Q: A tryptophan on one of the target's helices sits beside a histidine-bearing sheet. What protein is this, and what faces it?

A: It is a YchJ family protein from Sessilibacter corallicola, or possibly one domain of it, facing a 64-residue minibinder.

Target: MPNSDRQGGPNLCPCGNNASYEECCQPLHLRQKSAQTAEQLMRSRFCAFVKEQWQYLLDTAHPKETAPNAIEELKNWSTTKTWGMLKILKTRQGKTNNDTGEVEFVAFYQEPSASSGSEAKPILHQHHEYSHFEKIDSHWMFTQGIAQEPIKVNRNEPCPCNSGKKAKKCCLA

Starting binder: NRPERMREILREFSSKRFYLSLLATEAWEKYKETGDPSYVFEFAASLRKKNAEEAERKIREVLR

A model of the two together, with the target as the first chain:
Amino acid sequence: MPNSDRQGGPNLCPCGNNASYEECCQPLHLRQKSAQTAEQLMRSRFCAFVKEQWQYLLDTAHPKETAPNAIEELKNWSTTKTWGMLKILKTRQGKTNNDTGEVEFVAFYQEPSASSGSEAKPILHQHHEYSHFEKIDSHWMFTQGIAQEPIKVNRNEPCPCNSGKKAKKCCLA
Amino acid sequence: NRPERMREILREFSSKRFYLSLLATEAWEKYKETGDPSYVFEFAASLRKKNAEEAERKIREVLR
């Protein structure tokens, strides 16, 4: 299934910026440009999960991943998810002239319901993380991620699954 | 409180490699919802040898 199930929307980058994938994260995934801020790197890494850019995830993490099956394991885990909204909650430093930076975010995703015998609705999940980044050899690199408590999802706002419906009429029904 | 102690262990070990925080979130959520420790042991088994052994030991201490 493509990572976008929404109807009629423009082909916006999954990272949440108001630009197409081809103008936003794809140049980074193709190594034509480097991330200029920790936030840009974070958004490009989320987009890499959505666009299945596994090598990019390894290439932008420090220390370097050396396990021979790391991509296979990551791929098997991630491809069972339908990725939804990325929300940036807070940033600290991580600008072009900094050497370190932090980004707090929530990434939403759905999984198929394990329920049987009734309507099988996807289950909405969230990954809340406080991530640390360092500029190493002039490139922003992910160095650490610290999982956080789930945030409250506002029932009256658009559903973070990107359906276009309010959460209370979609995943929080 | 076992769910909170378990989450502390998952945070410690998931901060070490690039996507482990995602696996930790999933394992903790399933453990919290079901009470089934197999989810946290599965996370520990995904770690490199020494880390996996240490994580398993700490998980067993919580479950004692």

All structures and outcomes here are model predictions, untested by experiment. Replaced residues are always the binder's, and their contact partners the target's. Each candidate is built on and compared with the reference, the best design so far.

Q: Ser21 hydrogen-bonds to His127 and Glu129, Leu22 packs against Phe49, Trp77 and His127, and Glu29 bonds to His125. What is the net effect of S21A/L22D/E29Q?

A: A predicted loss in binding, with no reliable pose. Burying a carboxylate among aromatic rings may be costly, though three changes share the blame.

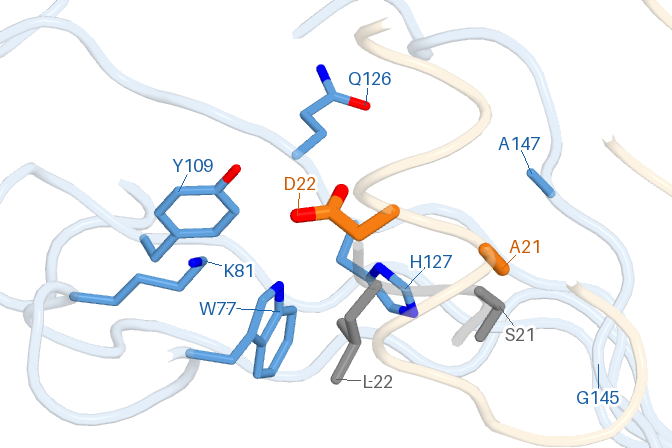
L22D and S21A near the target's Trp77 and His127, with old side chains gray, new ones orange and target residues blue. Throughout, dashed lines are the polar contacts of just the one model drawn; the discussion ignores those that don't recur across predictions.

Q: Leu23 rests on Trp77. Does binding go down with L23E?

A: Yes, it is predicted to fall, and the placement becomes uncertain. Glutamate probably covers the indole ring less well than leucine.

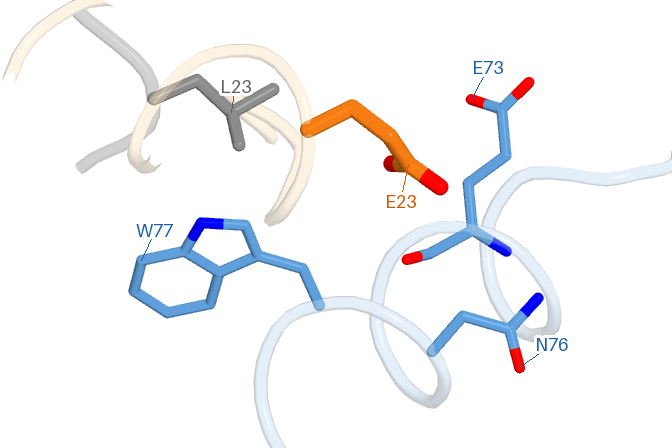
L23E laid onto the reference pose, near the target's Glu73, Asn76 and Trp77.

Q: Arg7 forms a salt bridge with Glu149, while Tyr19 bonds to Glu73 and touches Leu74. How does R7D/Y19K affect affinity?

A: Predicted affinity decreases, and no dependable complex emerges. Aspartate might repel Glu149, and lysine may suit Leu74 poorly.

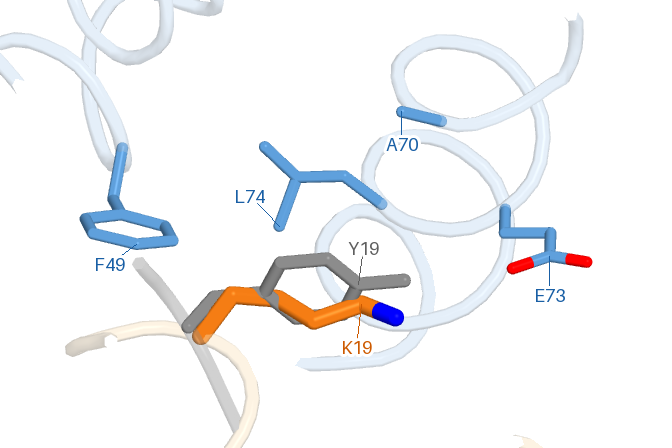
Y19K laid onto the reference pose, near the target's Glu73 and Leu74.

Q: Y19I/L22A/E26R changes Tyr19 by Leu74, Leu22 on the aromatic rings, and Glu26, which contacts Trp77 and pairs with Lys81. Worse or better?

A: Worse, the model suggests, without a settled pose. Alanine offers less packing surface and arginine could repel Lys81, but neither is tried alone.

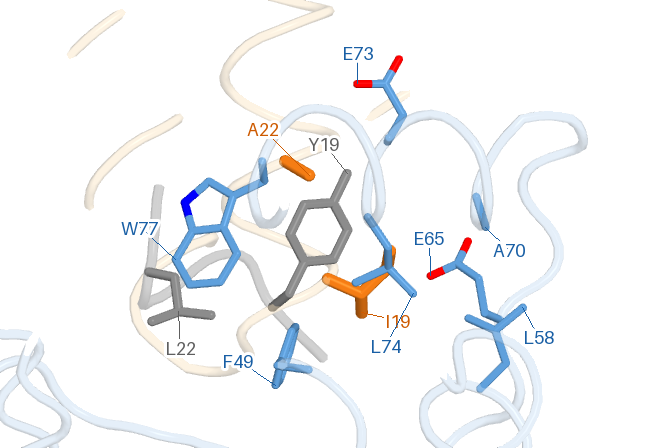
Y19I and L22A near the target's Phe49, Leu74 and Trp77.

Q: Ser21 bonds to His127 and Glu129. What does S21K do?

A: It weakens predicted binding and leaves the pose unresolved. Although Glu129 offers an opposite charge, there is probably too little room for lysine.

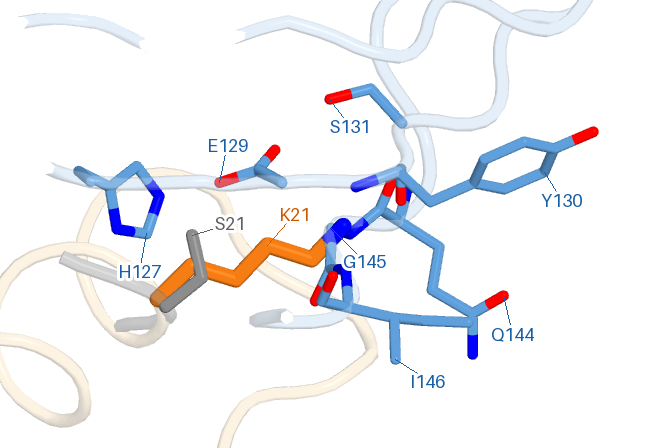
S21K laid onto the reference pose, near the target's His127, Glu129 and Ile146.

Q: Ser15 touches Gln144, Ser21 bonds to His127 and Glu129, and Glu29 to His125. What does S15G/S21A/E29N amount to?

A: A predicted gain, making this the reference. Gly15 bonds to Gln144 through its backbone, Ala21 nestles against Glu129, Ile146 and Ala147, and Asn29 bonds to Tyr109 and His125. The binder's Ser14 gains a bond to Ala147's backbone, while its Arg48 loses a salt bridge to Glu65. Smaller side chains may allow a closer approach, though the credit is shared.

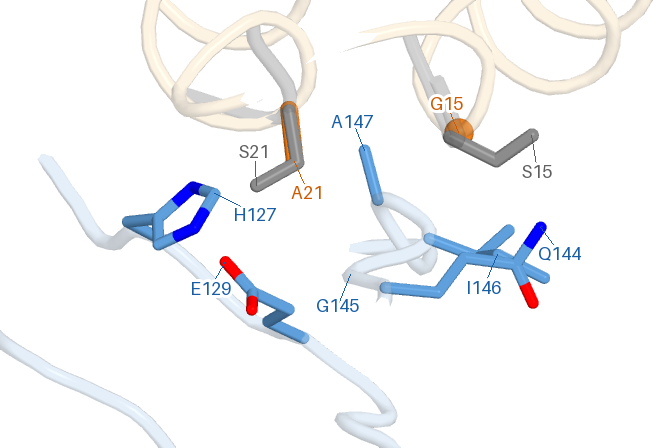
S21A and S15G near the target's Glu129, Gln144, Ile146 and Ala147.

Q: Arg7, in the binder's first helix, still pairs with Glu149. Does R7F reduce binding?

A: No, predicted binding rises sharply, and the replacement is kept. Phe7 lies along Ala147, Gln148 and Glu149. Covering this stretch with a flat ring seems worth more than the salt bridge, which water would weaken if exposed.

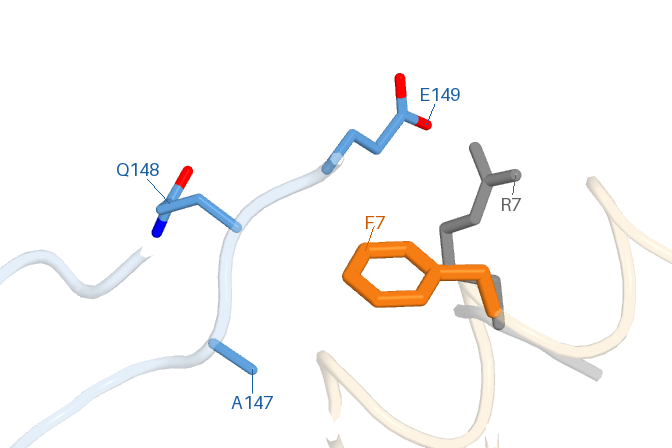
R7F beside the target's Ala147, Gln148 and Glu149.

Q: Arg11 grazes Ile146 and Ala147, Phe18 packs against Leu58, Ala61 and Glu65, and Asn29 meets Tyr109 and His125. Evaluate R11W/F18V/N29S.

A: Computed affinity decreases. The binder shifts: Trp11 meets Gln144, Val18 makes a backbone bond to Glu65, and Ser29 hardly engages. Its Phe7 also leaves Gln148 and Glu149. Losing the ring at 18 may remove an anchor.

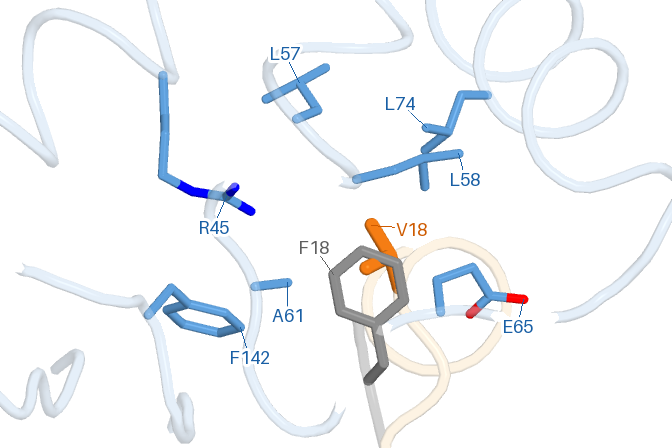
F18V near the target's Leu58, Ala61 and Glu65.

Q: Leu22 sits against Phe49, Trp77 and His127, and Glu33 bonds to Ser113 and Ala114's backbone. Is L22F/E33R better or worse?

A: Worse, by prediction. Phe22 additionally reaches Trp83 and Ala107, but Arg33 only brushes Ile123, and the binder's Gly15 loses its bond. The extra packing apparently cannot offset the losses.

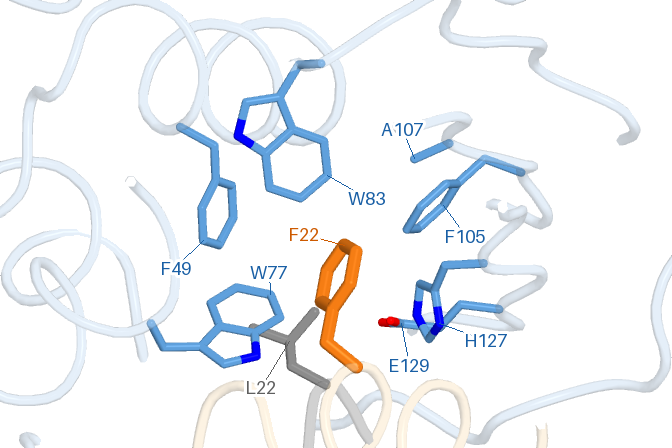
L22F among the target's Phe49, Trp77, Trp83 and His127.

Q: Starting from those same contacts, what does L22V/E33D do?

A: It weakens modelled binding. Val22 keeps Trp77 and His127 but misses Phe49, and Asp33 bonds to His125 instead of the Ser113 loop. Shorter reach at either position could be responsible.

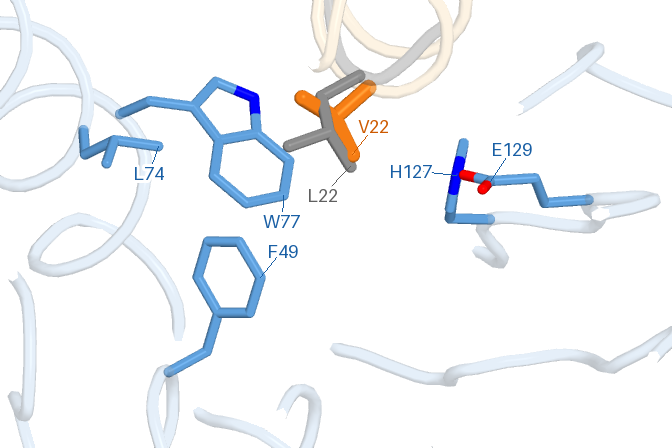
L22V near the target's Phe49, Trp77 and His127.

Q: Asn29 bonds to Tyr109 and leans on His125. What is the net result of N29Q?

A: A large predicted loss. Gln29 bonds to His125 and Gln126's backbone, giving up Tyr109, and the binder's Gly15 lets go of Gln144. One extra methylene may disturb the seating, though the contacts hardly explain so large a drop.

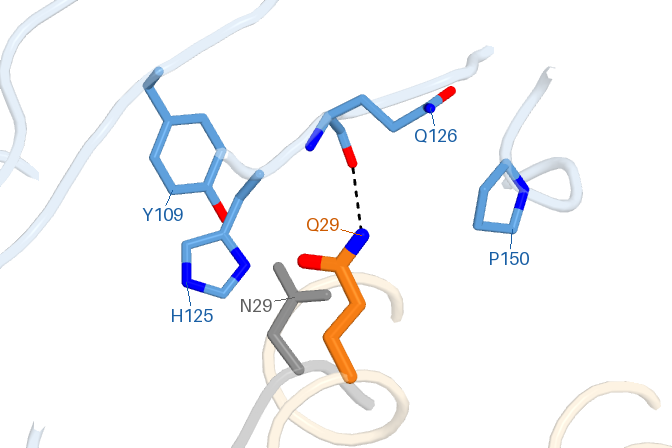
N29Q near the target's Tyr109, His125 and Gln126.

Q: Leu20 has no steady partner, Leu22 meets Phe49, Trp77 and His127, and Glu26 touches Trp77 and pairs with Lys81 near the like-charged Glu111. Does binding fall with L20A/L22P/E26D?

A: No, it is predicted to rise, and all three carry forward. Ala20 remains free, Pro22 packs against Trp77 and His127, and Asp26 keeps both charged neighbours. The contacts do not explain the gain; proline might suit this spot near the start of the binder's second helix.

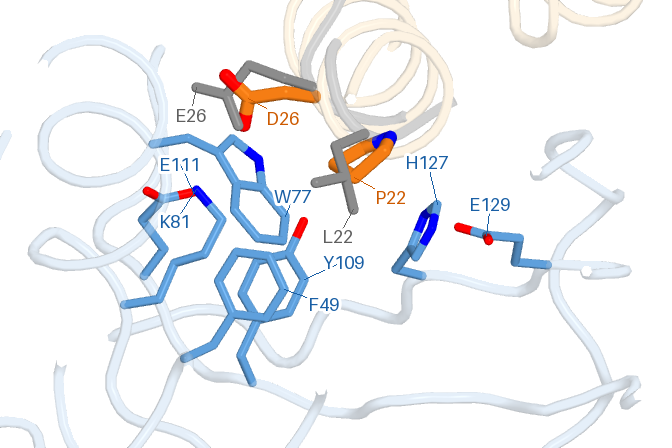
E26D and L22P near the target's Trp77, Lys81, Glu111 and His127.

Q: Arg11 rests on Ile146, and Glu33 now bonds to His125 and Ala114's backbone. How does affinity respond to R11K/E33D?

A: There is no discernible predicted effect, so the reference stays. Lys11 adds a salt bridge to Glu149, while Asp33 keeps only His125. The two changes may cancel.

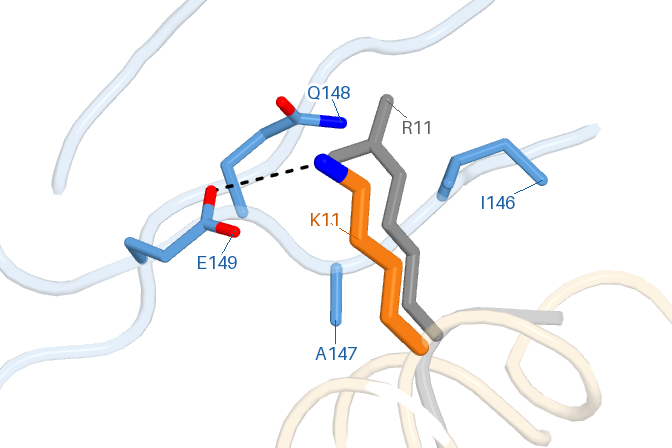
R11K near the target's Ile146 and Glu149.

Q: Phe7 covers Gln148 and Glu149, Ser14 bonds to Ala147's backbone, and Ala24 just reaches Ala147. Does F7W/S14R/A24L help or hurt?

A: It is predicted to hurt badly. Trp7 covers the same stretch and Leu24 adds little, but Arg14 trades its bond for packing on Ile146. The binder's Gly15 loses Gln144, and its Phe18 leaves Leu58 and Ala61. Added bulk may pry the surfaces apart.

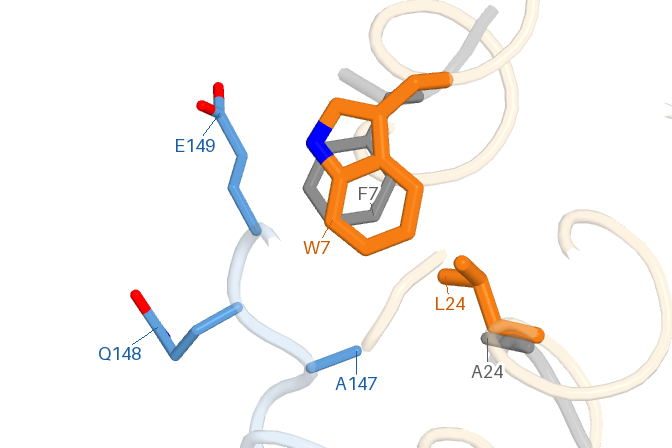
F7W and A24L near the target's Ala147, Gln148 and Glu149.

Q: Tyr19 now packs against Phe49, Leu74 and Trp77, Leu23 skims Trp77, and Asp26 pairs with Lys81. What does Y19L/L23N/D26H do?

A: It greatly weakens predicted binding. All three new residues make only glancing contact, and the binder's Ala21 slips off Ile146 and Ala147. Losing the Lys81 salt bridge plausibly contributes.

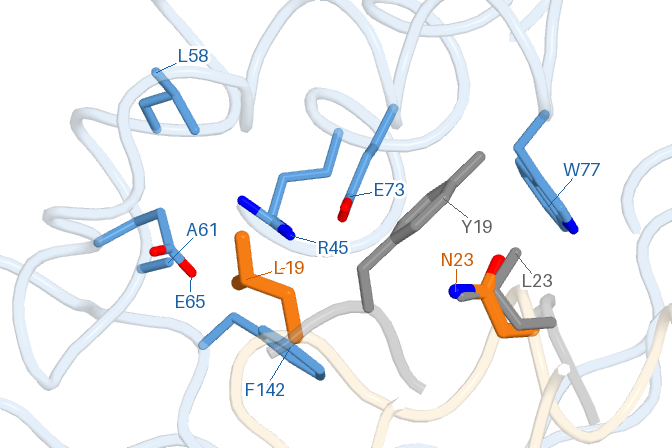
Y19L and L23N near the target's Arg45, Trp77 and Phe142.

Q: Arg11 touches Ile146, Phe18 meets Leu58, Ala61, Glu65 and Leu74, and Ala24 borders Ala147. What is the net effect of R11I/F18E/A24K?

A: A heavy predicted loss, with no trustworthy pose. Glutamate among leucines and beside Glu65 is a likely culprit, though it is not isolated.

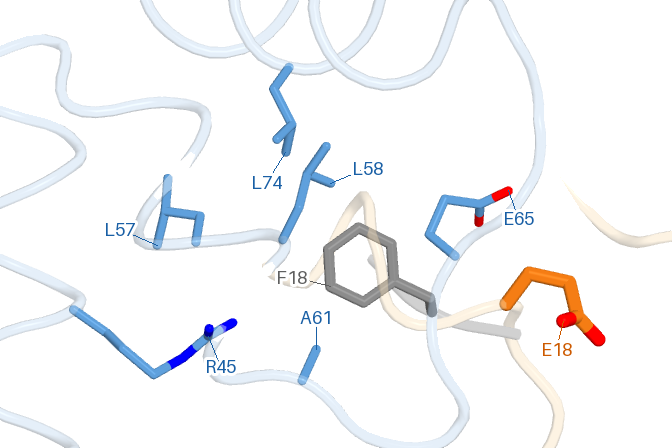
F18E near the target's Leu58, Glu65 and Leu74.

Q: Ala21 fits against Glu129 and Gly145 through Ala147, Thr25 bonds to His127, and Glu33 to Ala114 and His125. Does A21I/T25R/E33D lower binding?

A: Yes, steeply in the prediction, and the docking becomes uncertain. Isoleucine and arginine probably crowd the sheet, echoing lysine at 21.

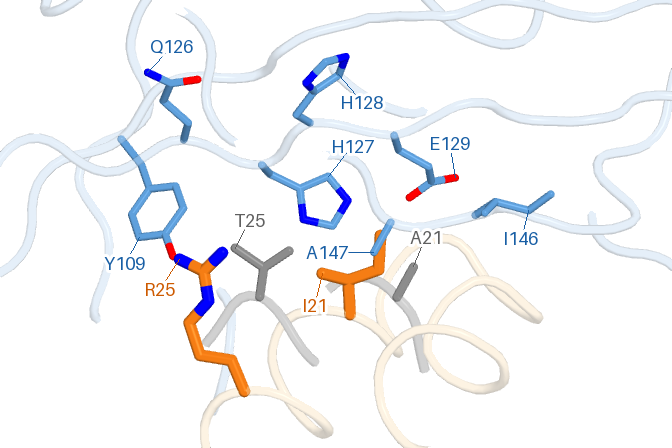
A21I and T25R near the target's His127, Glu129 and Ile146.

Q: With Arg11 on Ile146 and Glu33 bonded to Ala114 and His125, evaluate R11Y/E33V.

A: Predicted affinity decreases greatly. Tyr11 retains Ile146, but Val33 finds no stable partner, and the binder's Asn29 loses its His125 bond. Valine's side chain cannot hydrogen-bond, which may loosen this end of the helix.

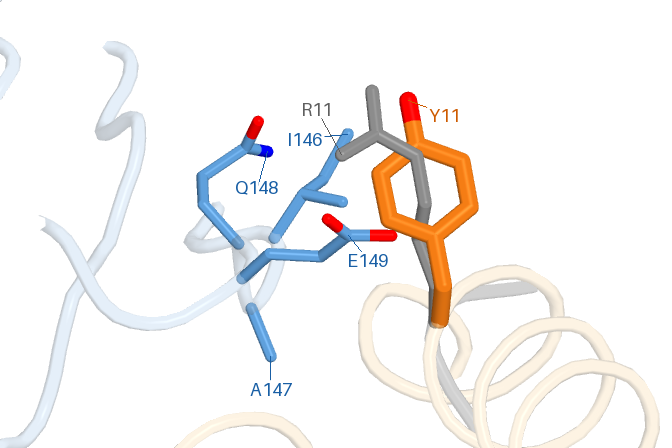
R11Y near the target's Ile146 through Glu149.

Q: Arg11 meets Ile146, and Tyr19 meets Phe49, Leu74 and Trp77. Is binding worse or better with R11K/Y19L?

A: Better, according to the model, and both are kept. Lys11 holds Ile146, bonds to Gln148 and pairs with Glu149. Leu19 settles on Glu73 and Leu74, while the binder's Phe18 exchanges Ala61 for Ala70 and Glu73. Both replacements appeared earlier in candidates that did not improve, so the accompanying changes evidently matter.

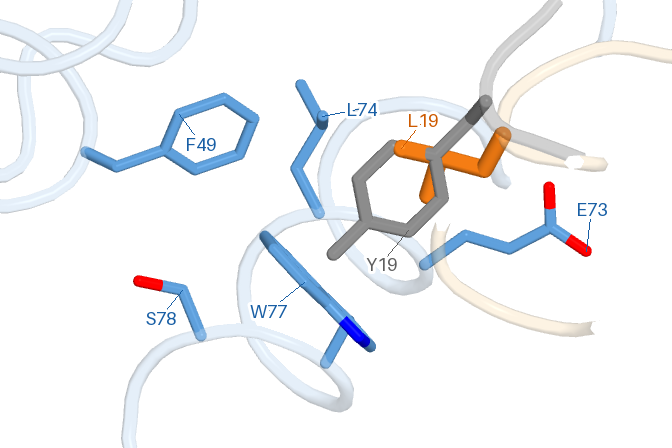
Y19L near the target's Glu73, Leu74 and Trp77.

Q: Which design comes out best overall?

A: This last one, which carries R7F/R11K/S15G/Y19L/L20A/S21A/L22P/E26D/E29N. It is predicted to bind far better than the start, with a confidently modelled interface.

Final binder: NRPERMFEILKEFSGKRFLAAPLATDAWNKYKETGDPSYVFEFAASLRKKNAEEAERKIREVLR

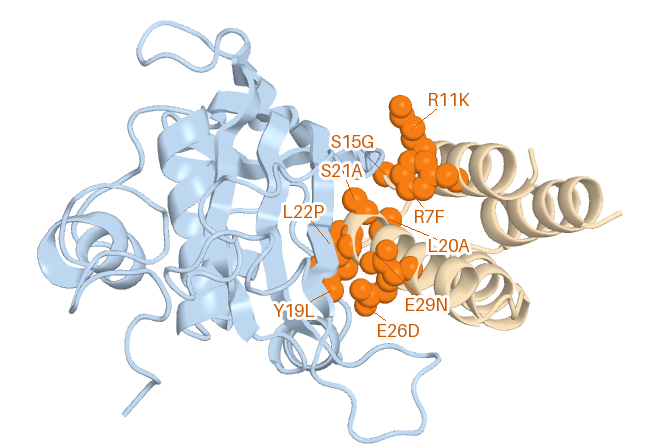
The final complex, with the target pale blue, the binder pale orange and side chains that differ from the start as orange spheres.

Q: What does this target want from a binder?

A: The predictions favor nonpolar packing framed by well-placed polar groups. On the binder, that means phenylalanine at 7 along the target's Ala147 to Glu149, phenylalanine at 18 and leucine at 19 around Leu74, and proline at 22 against Trp77 and His127. Small residues suit 14, 15 and 21, close to the target's strand. The favored polar partners are lysine at 11 for Glu149, threonine at 25 for His127, aspartate at 26 for Lys81, asparagine at 29 for His125, and glutamate at 33 for Ala114's backbone.

The clearest things to avoid, from single replacements, are lysine at 21, glutamate at 23 and glutamine at 29. Combined replacements also argue, less firmly, against acids at 18 or 22, bulk at 14 or 25, and losing the acid at 26 or 33.